# Side-chain replacements in a minibinder against a cyclophilin-like domain

The starting design was a helical minibinder of 92 residues that rested its first two helices against a cyclophilin-like domain-containing protein from Lactobacillaceae. All structures and binding outcomes described here were computed, not measured.

Target sequence: MTKVTINMNGQTLEADFNNSDTAQALLNHFPLNVKMMNLYSREMTYRFNEKLPAKKAKTSGYKVGDIAYWTPRHSFVIFYKQTGEIISDLQIVGHISSDVSIFDGVGNTTMQFK

Starting design: MLRVILMLAEQLADSIEAGDDDVAEHMMHRLYDNVYEYYYNGVHRSERVRDMARQVMELLKEILDDPETYEEKKEELLELVEELIEAVREVQ

Structure prediction before any mutation:
């Protein structure tokens, strides 16, 4: 597990990234300072211009606090609410141990990952 | 399942109407996964909902397989998605 610090609007969150090849490829982009889209009151997402290495997808769903790479749109995603949505081609790369409900209502916002 | 489909369909319809192609493409993938699961593996208590889910699923697959067709098909997609929304709301 690799620890990552996330900063947003003066707040700090802590995440653990796993040892998957996708997670390691994502960590190679850090430090990352990007505008994240807040979609559907359930996820913060950023789309890379280029695909990351992604192997066979895990078949499990996602949990609140999960960090993932979504292959079809090269998307780096943080899930902060569970809706029961089915999402194909999702690679779970990490998890935020801090309270992610802070993302609800913030709109699109700049986040730093280090 | 139908609550998730309703939310995704509403967001797709809104993004098409707003001309937000980036969000629309995102939503097409998400709605497709859920109407697919509903159609093949869901509990079908409404034939109208099942038939609309199939039609939306099939058109989404056409567009996702050939994204260049989105502009020519997006008005048909919006029409079908709005019919799906209506059908789901009637049974909620």
């Amino acid at each position: 597990m690799t620890k990552v610090t996330i900063n947003m609007n003066g707040q700090t969150l802590e995440a653990d990234f796993n040892n998957s090849d996708t997670a390691q490829a994502l960590l190679n982009h850090f430090p990352l300072n990007v505008k994240m889209m807040n979609l559907y009151s359930r996820e913060m997402t950023y789309r890379f211009n280029e695909k990351l290495p992604a192997k066979k997808a895990k078949t499990s769903g996602y949990k609140v606090g999960d960090i993932a790479y979504w292959t079809p749109r090269h998307s780096f995603v943080i899930f902060y609410k569970q809706t029961g949505e089915i999402i194909s081609d999702l690679q779970i790369v990490g998890h935020i141990s801090s309270d992610v409900s802070i993302f609800d209502g913030v709109g699109n916002t700049t986040m730093q990952f280090k | 399942m139908l609550r998730v489909i309703l939310m995704l369909a509403e967001q797709l319809a809104d993004s098409i109407e707003a001309g937000d192609d980036d969000v629309a493409e995102h939503m097409m993938h998400r709605l497709y996964d859920n109407v697919y699961e509903y159609y093949y593996n869901g509990v079908h208590r409404s034939e109208r909902v099942r038939d609309m889910a199939r039609q939306v699923m099939e058109l989404l697959k056409e567009i996702l397989d050939d994204p260049e067709t989105y502009e020519e098909k997006k008005e048909e997609l919006l029409e079908l998605v709005e019919e799906l929304i209506e059908a789901v709301r009637e049974v909620q």

Binder helix 1 lay along target loop residues Y40 and T83 to E85. Helix 2 ran from the target's basic R47 and R73, past W70 and the acidic E43 and E85, to the strand formed by I86 to S88. Each design was compared with its parent, the best design up to that point.

## D33->S/N34->S

On binder helix 2, D33 hydrogen-bonded to the side chain and backbone of target S88, and N34 to the backbone of target I86. Introducing serine at both positions greatly lowered the predicted affinity. No reliable binding mode emerged, possibly because serine was too short to reach the strand.

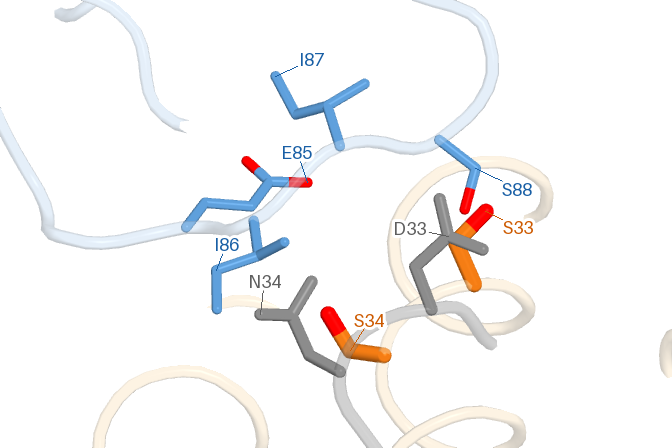
D33->S/N34->S beside target E85 to S88, with old side chains in gray, new ones in orange and target residues in blue. Each close-up shows one of several predicted models, with close polar atoms joined by dashes; some don't hold up in repeat predictions, and the text doesn't count them.

## V4->F/D22->G/E25->Q

Binder V4 rested on target G84 and E85, while D22 formed salt bridges with target R47 and R73, and E25 with R73. Under these replacements, the modelled interface became much weaker, and the binder could not be placed with confidence. Lost charge pairing or crowding by phenylalanine could each have been responsible.

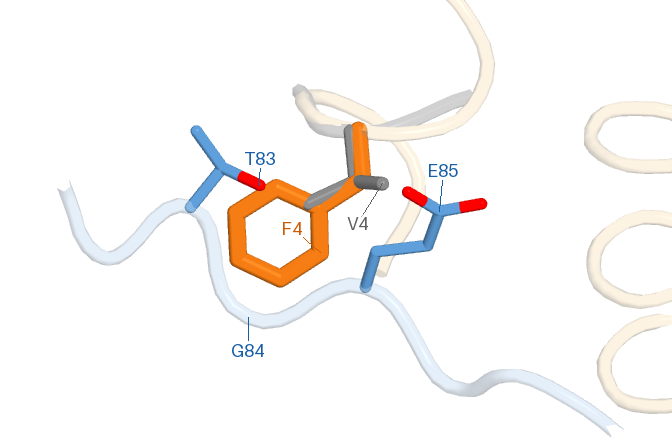
V4->F beside target T83, G84 and E85.

## M7->L/L8->H/R30->E

Binder M7 touched target T83 and L8 touched E85, while binder R30 paired with target E43 and E85 and lay against W70 and I87. With the three replacements, predicted binding went down sharply, leaving no dependable complex. A carboxylate facing two target glutamates probably caused repulsion, although the charge reversal was not tested alone.

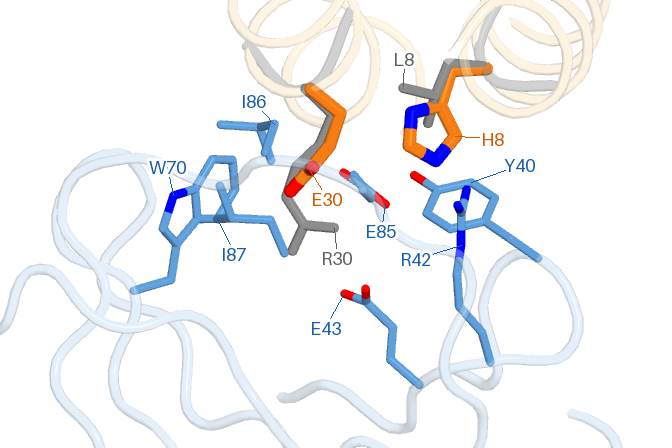
R30->E/L8->H superimposed on the parent's pose, near target R42, E43, W70 and E85.

## E17->K/V23->L/M27->Q

Binder E17 had no persistent target contact, V23 grazed target Y40, and M27 packed against that ring. Judged against the parent, these replacements conferred essentially no change in predicted binding and were not kept. Binder L23 reached target L39, and Q27 still lay on Y40, suggesting that glutamine could supply much the same surface as methionine.

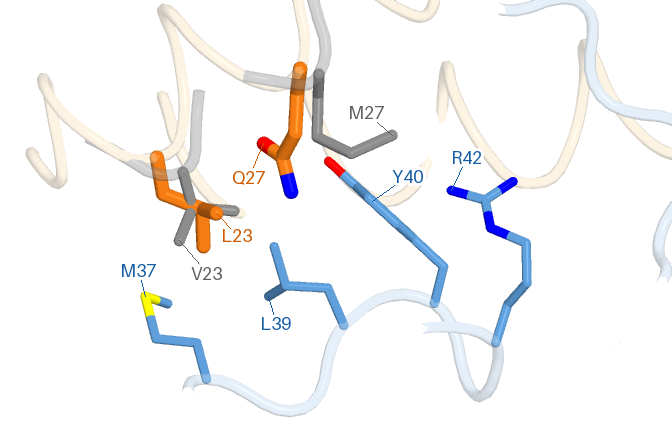
M27->Q/V23->L beside target M37, L39, Y40 and R42.

## V23->L/H29->Y

Binder V23 lay at the fringe of target Y40, and H29 sat against target W70, P72 and R73. Introducing leucine and tyrosine raised the predicted affinity, and this design became the parent.

Y29 kept the histidine's partners, while L23 only brushed target L39. Target Y40 also gained packing from binder M7 and a hydrogen bond from binder R30. The larger tyrosine ring may have covered the tryptophan and proline better. The earlier neutral design containing L23 also pointed toward Y29, without isolating its effect.

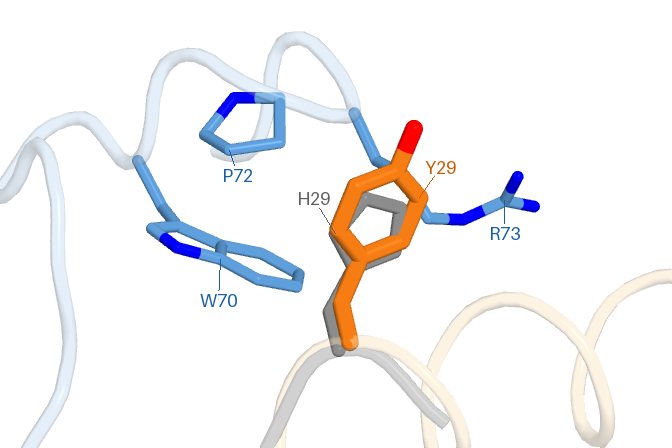
H29->Y beside target W70, P72 and R73.

## Q11->E

In the new parent, Q11 on binder helix 1 made only glancing contact with target Y40. Under Q11->E, the modelled interface became stronger, and the replacement was carried forward. E11 settled against Y40, while binder N34 lost its packing on target I86. The added negative charge may have suited nearby target R42, but no salt bridge appeared in this design, so the contacts explained the gain only partly.

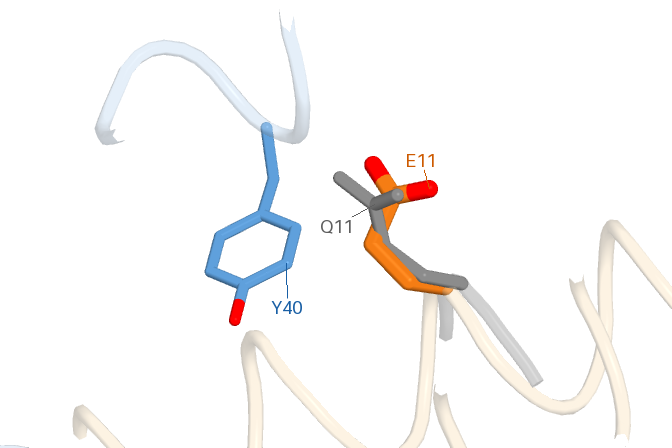
Q11->E beside target Y40.

## S15->D/E71->D/V88->I

Binder S15 on helix 1 and E71 and V88 on helix 4 all lacked lasting contact with the target. With these replacements, predicted binding went up substantially, and all three passed into the next parent.

D15 packed against target Y40 and hydrogen-bonded to it, as did the backbone of binder L23. Binder E11 formed a salt bridge with target R42, and M7 shifted from Y40 to R42. Meanwhile, binder L8 left Y40 and E25 lost its salt bridge to target R73. Since D71 and I88 still made no steady contact, D15 seemed the likeliest contributor, perhaps by seating helix 1, though effects through the fold could not be excluded.

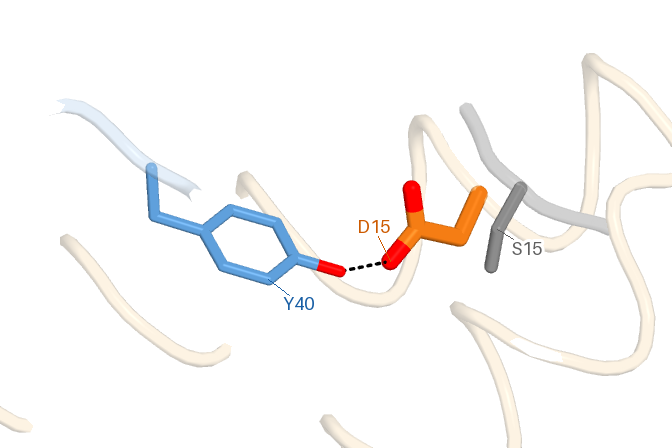
S15->D beside target Y40.

## L8->P

Binder L8, within helix 1, leaned on target E85. Judged against the parent, L8->P conferred greatly diminished predicted binding, and no convincing arrangement of the two proteins was found. Proline lacks the amide hydrogen needed for helical hydrogen bonding, so it probably distorted the helix carrying M7, E11 and D15.

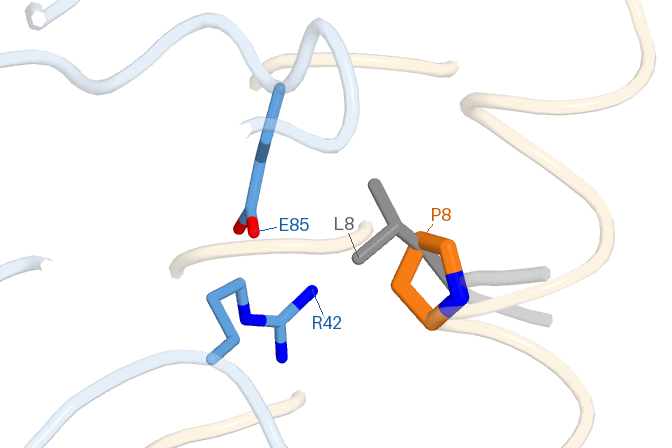
L8->P beside target R42 and E85.

## M7->G/D33->V

Binder M7 lay against target R42 and T83, while D33 touched target I87 and hydrogen-bonded to S88. Introducing glycine and valine lowered the expected affinity steeply and left the binder's position uncertain. Glycine offers no side chain for packing, valine's side chain cannot hydrogen-bond, and neither favors a helix, so both may have contributed.

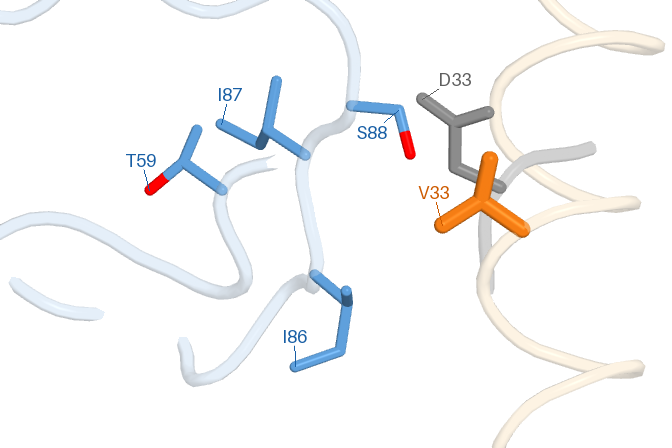
D33->V beside target T59 and I86 to S88.

## M7->E/N34->P

Binder M7 contacted target R42 and T83, and N34 hydrogen-bonded to the backbone of target I86. Under this pair of replacements, the computed interface became far weaker, with no well-defined pose. Proline plausibly disturbed helix 2 while removing a bond to the strand, and the effect of glutamate could not be separated from it.

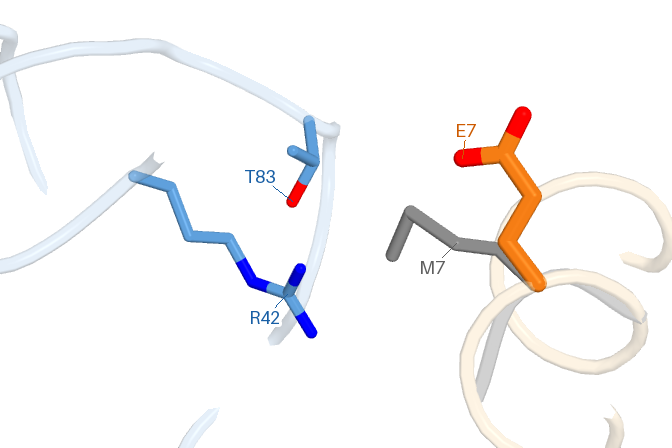
M7->E superimposed on the parent's pose, beside target R42 and T83.

## D33->Q

Binder D33 packed against target I87 and S88 and hydrogen-bonded to both the backbone and the hydroxyl of S88. With glutamine in its place, predicted binding went down sharply.

Q33 preserved the packing and the backbone bond but lost the bond to the hydroxyl. Farther away, binder M7 left target R42 and T83, and E11 lost its salt bridge to R42, although binder E25 regained its pairing with target R73 and N34 its packing on I86. Aspartate's length and charge therefore appeared to fit S88 closely, perhaps helping to position the whole binder.

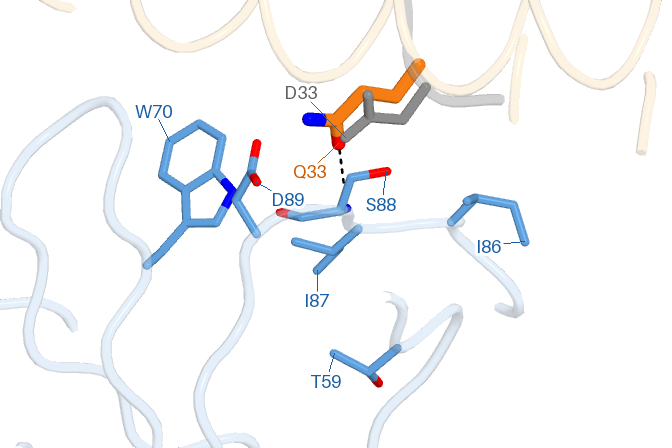
D33->Q beside target T59, W70 and I86 to D89.

## H26->I/M27->Y/D33->Y

Binder H26 touched target Y40 and W70 and hydrogen-bonded to R47, while M27 rested on Y40 and D33 engaged S88. Judged against the parent, the replacements conferred much poorer predicted binding and yielded no trustworthy complex. Losing D33 might have sufficed, given the glutamine result, but isoleucine also lacked histidine's means of bonding to R47.

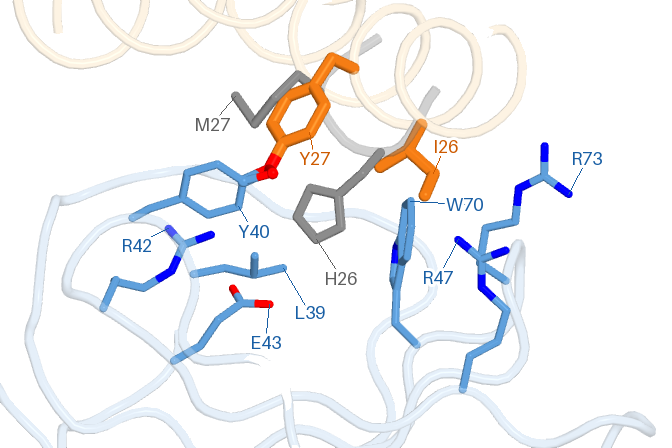
H26->I/M27->Y beside target L39, Y40, R47 and W70.

## M27->E/Y29->M/D33->Y

Binder M27 met target Y40, Y29 covered target W70, P72 and R73, and D33 held target S88. Introducing these replacements greatly lowered the predicted affinity, and the binding mode was unresolved. The removal of D33 was again a likely cause, possibly compounded by the loss of an aromatic ring at position 29.

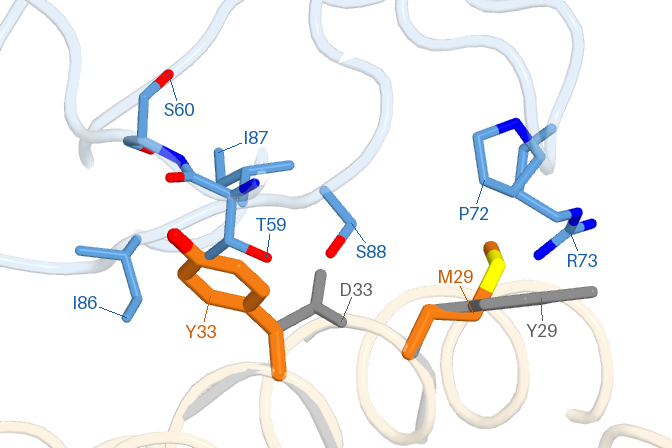
D33->Y/Y29->M superimposed on the parent's pose, near target P72, R73 and I86 to S88.

## D15->G/H26->V/Y29->W

Binder D15 hydrogen-bonded to target Y40, H26 contacted target Y40, R47 and W70, and Y29 lay on W70, P72 and R73. Under these replacements, the modelled interface became weaker.

G15 scarcely reached Y40, V26 retained only W70, and W29 kept W70 and P72 but not R73. The binder also lost the L23 backbone bond to Y40 and the packing of M7 on R42 and R30 on W70, while E25 regained its salt bridge to R73. A looser hold around target Y40 was a plausible explanation, though no single replacement could be blamed.

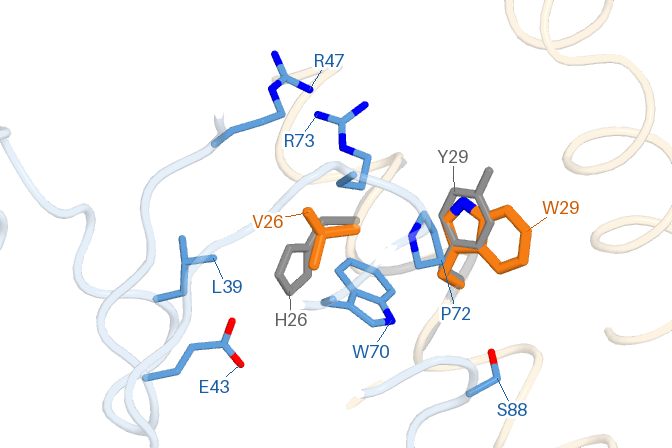
H26->V/Y29->W beside target R47, W70, P72 and R73.

## E11->I

Binder E11 lay against target Y40 and formed a salt bridge with target R42. With isoleucine there, predicted binding went down by a wide margin. I11 still touched Y40 but could not pair with R42. Binder M7 also left R42, and Y40 lost the packing of D15 and the backbone bond from L23. Since glutamate had outperformed glutamine as well, its charge probably mattered more than packing alone.

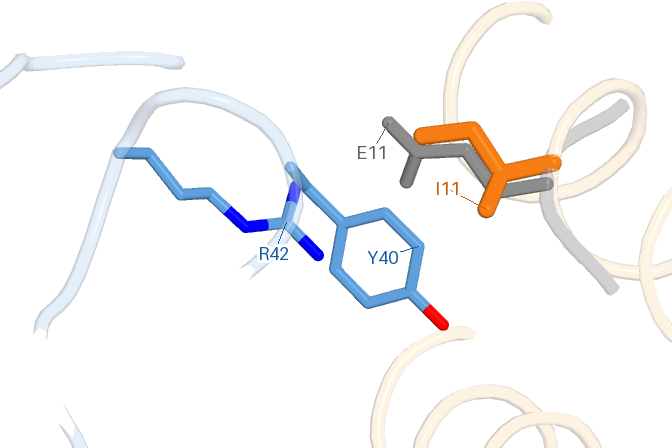
E11->I beside target Y40 and R42.

## L8->K/D15->E

Binder L8 touched target E85, and D15 both packed against and hydrogen-bonded to target Y40. Judged against the parent, the pair conferred diminished predicted binding.

K8 formed a salt bridge with E85 but came close to the positive target R42, while E15 kept the hydrogen bond without the packing. Binder M7 lost R42, and Y40 lost both the L23 backbone bond and the packing of H26. Charge repulsion, an overly long acid at position 15, or both may have outweighed the new salt bridge.

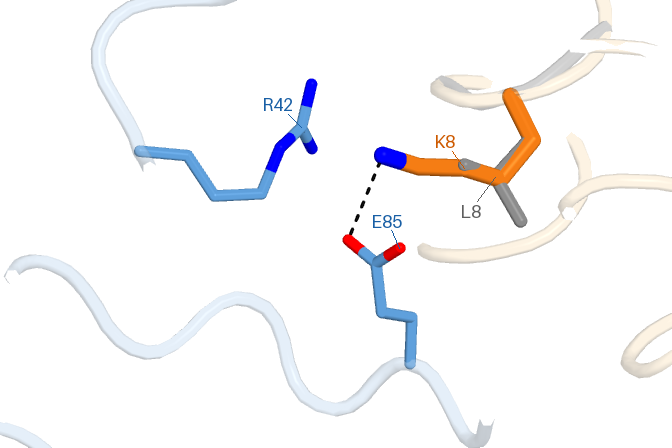
L8->K beside target R42 and E85.

## The best design and the target's preferences

The best design carried Q11->E/S15->D/V23->L/H29->Y/E71->D/V88->I. Its interface was modelled with confidence, and it was predicted to bind far better than the starting design.

Final sequence: MLRVILMLAEELADDIEAGDDDLAEHMMYRLYDNVYEYYYNGVHRSERVRDMARQVMELLKEILDDPETYDEKKEELLELVEELIEAIREVQ

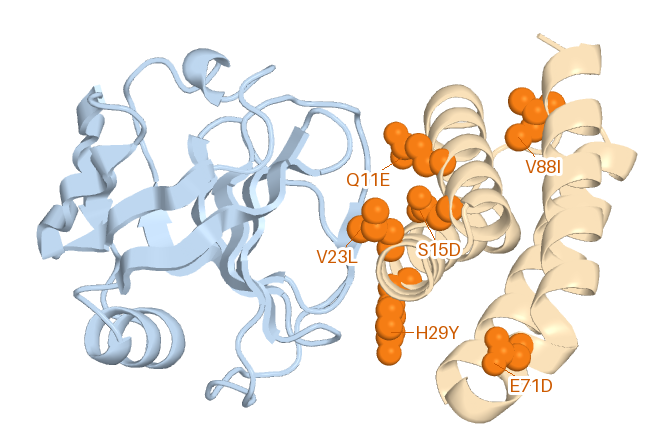
The whole final complex, with the target in pale blue, the binder in pale orange and side chains that differ from the start as orange spheres.

On binder helix 1, the predictions favored glutamate at position 11 to pair with target R42 and, less directly, a short aspartate at 15 to engage target Y40. Nonpolar V4, M7 and L8 covered the target's T83 to E85 loop.

On helix 2, the clearest preference was for aspartate at 33, bonded to target S88. Combined replacements also supported tyrosine at 29 over target W70 and P72, histidine at 26 by target R47, arginine at 30 between target E43 and E85, asparagine at 34 against the I86 backbone, and acids at 22 and 25 near target R73. Positions 23 and 27 appeared more tolerant.

The predictions disfavored proline within either helix and the loss of the carboxylate at 11 or 33. With less certainty, they also argued against stripping side chains from around target Y40 and against placing like charges beside target R42, E43 or E85.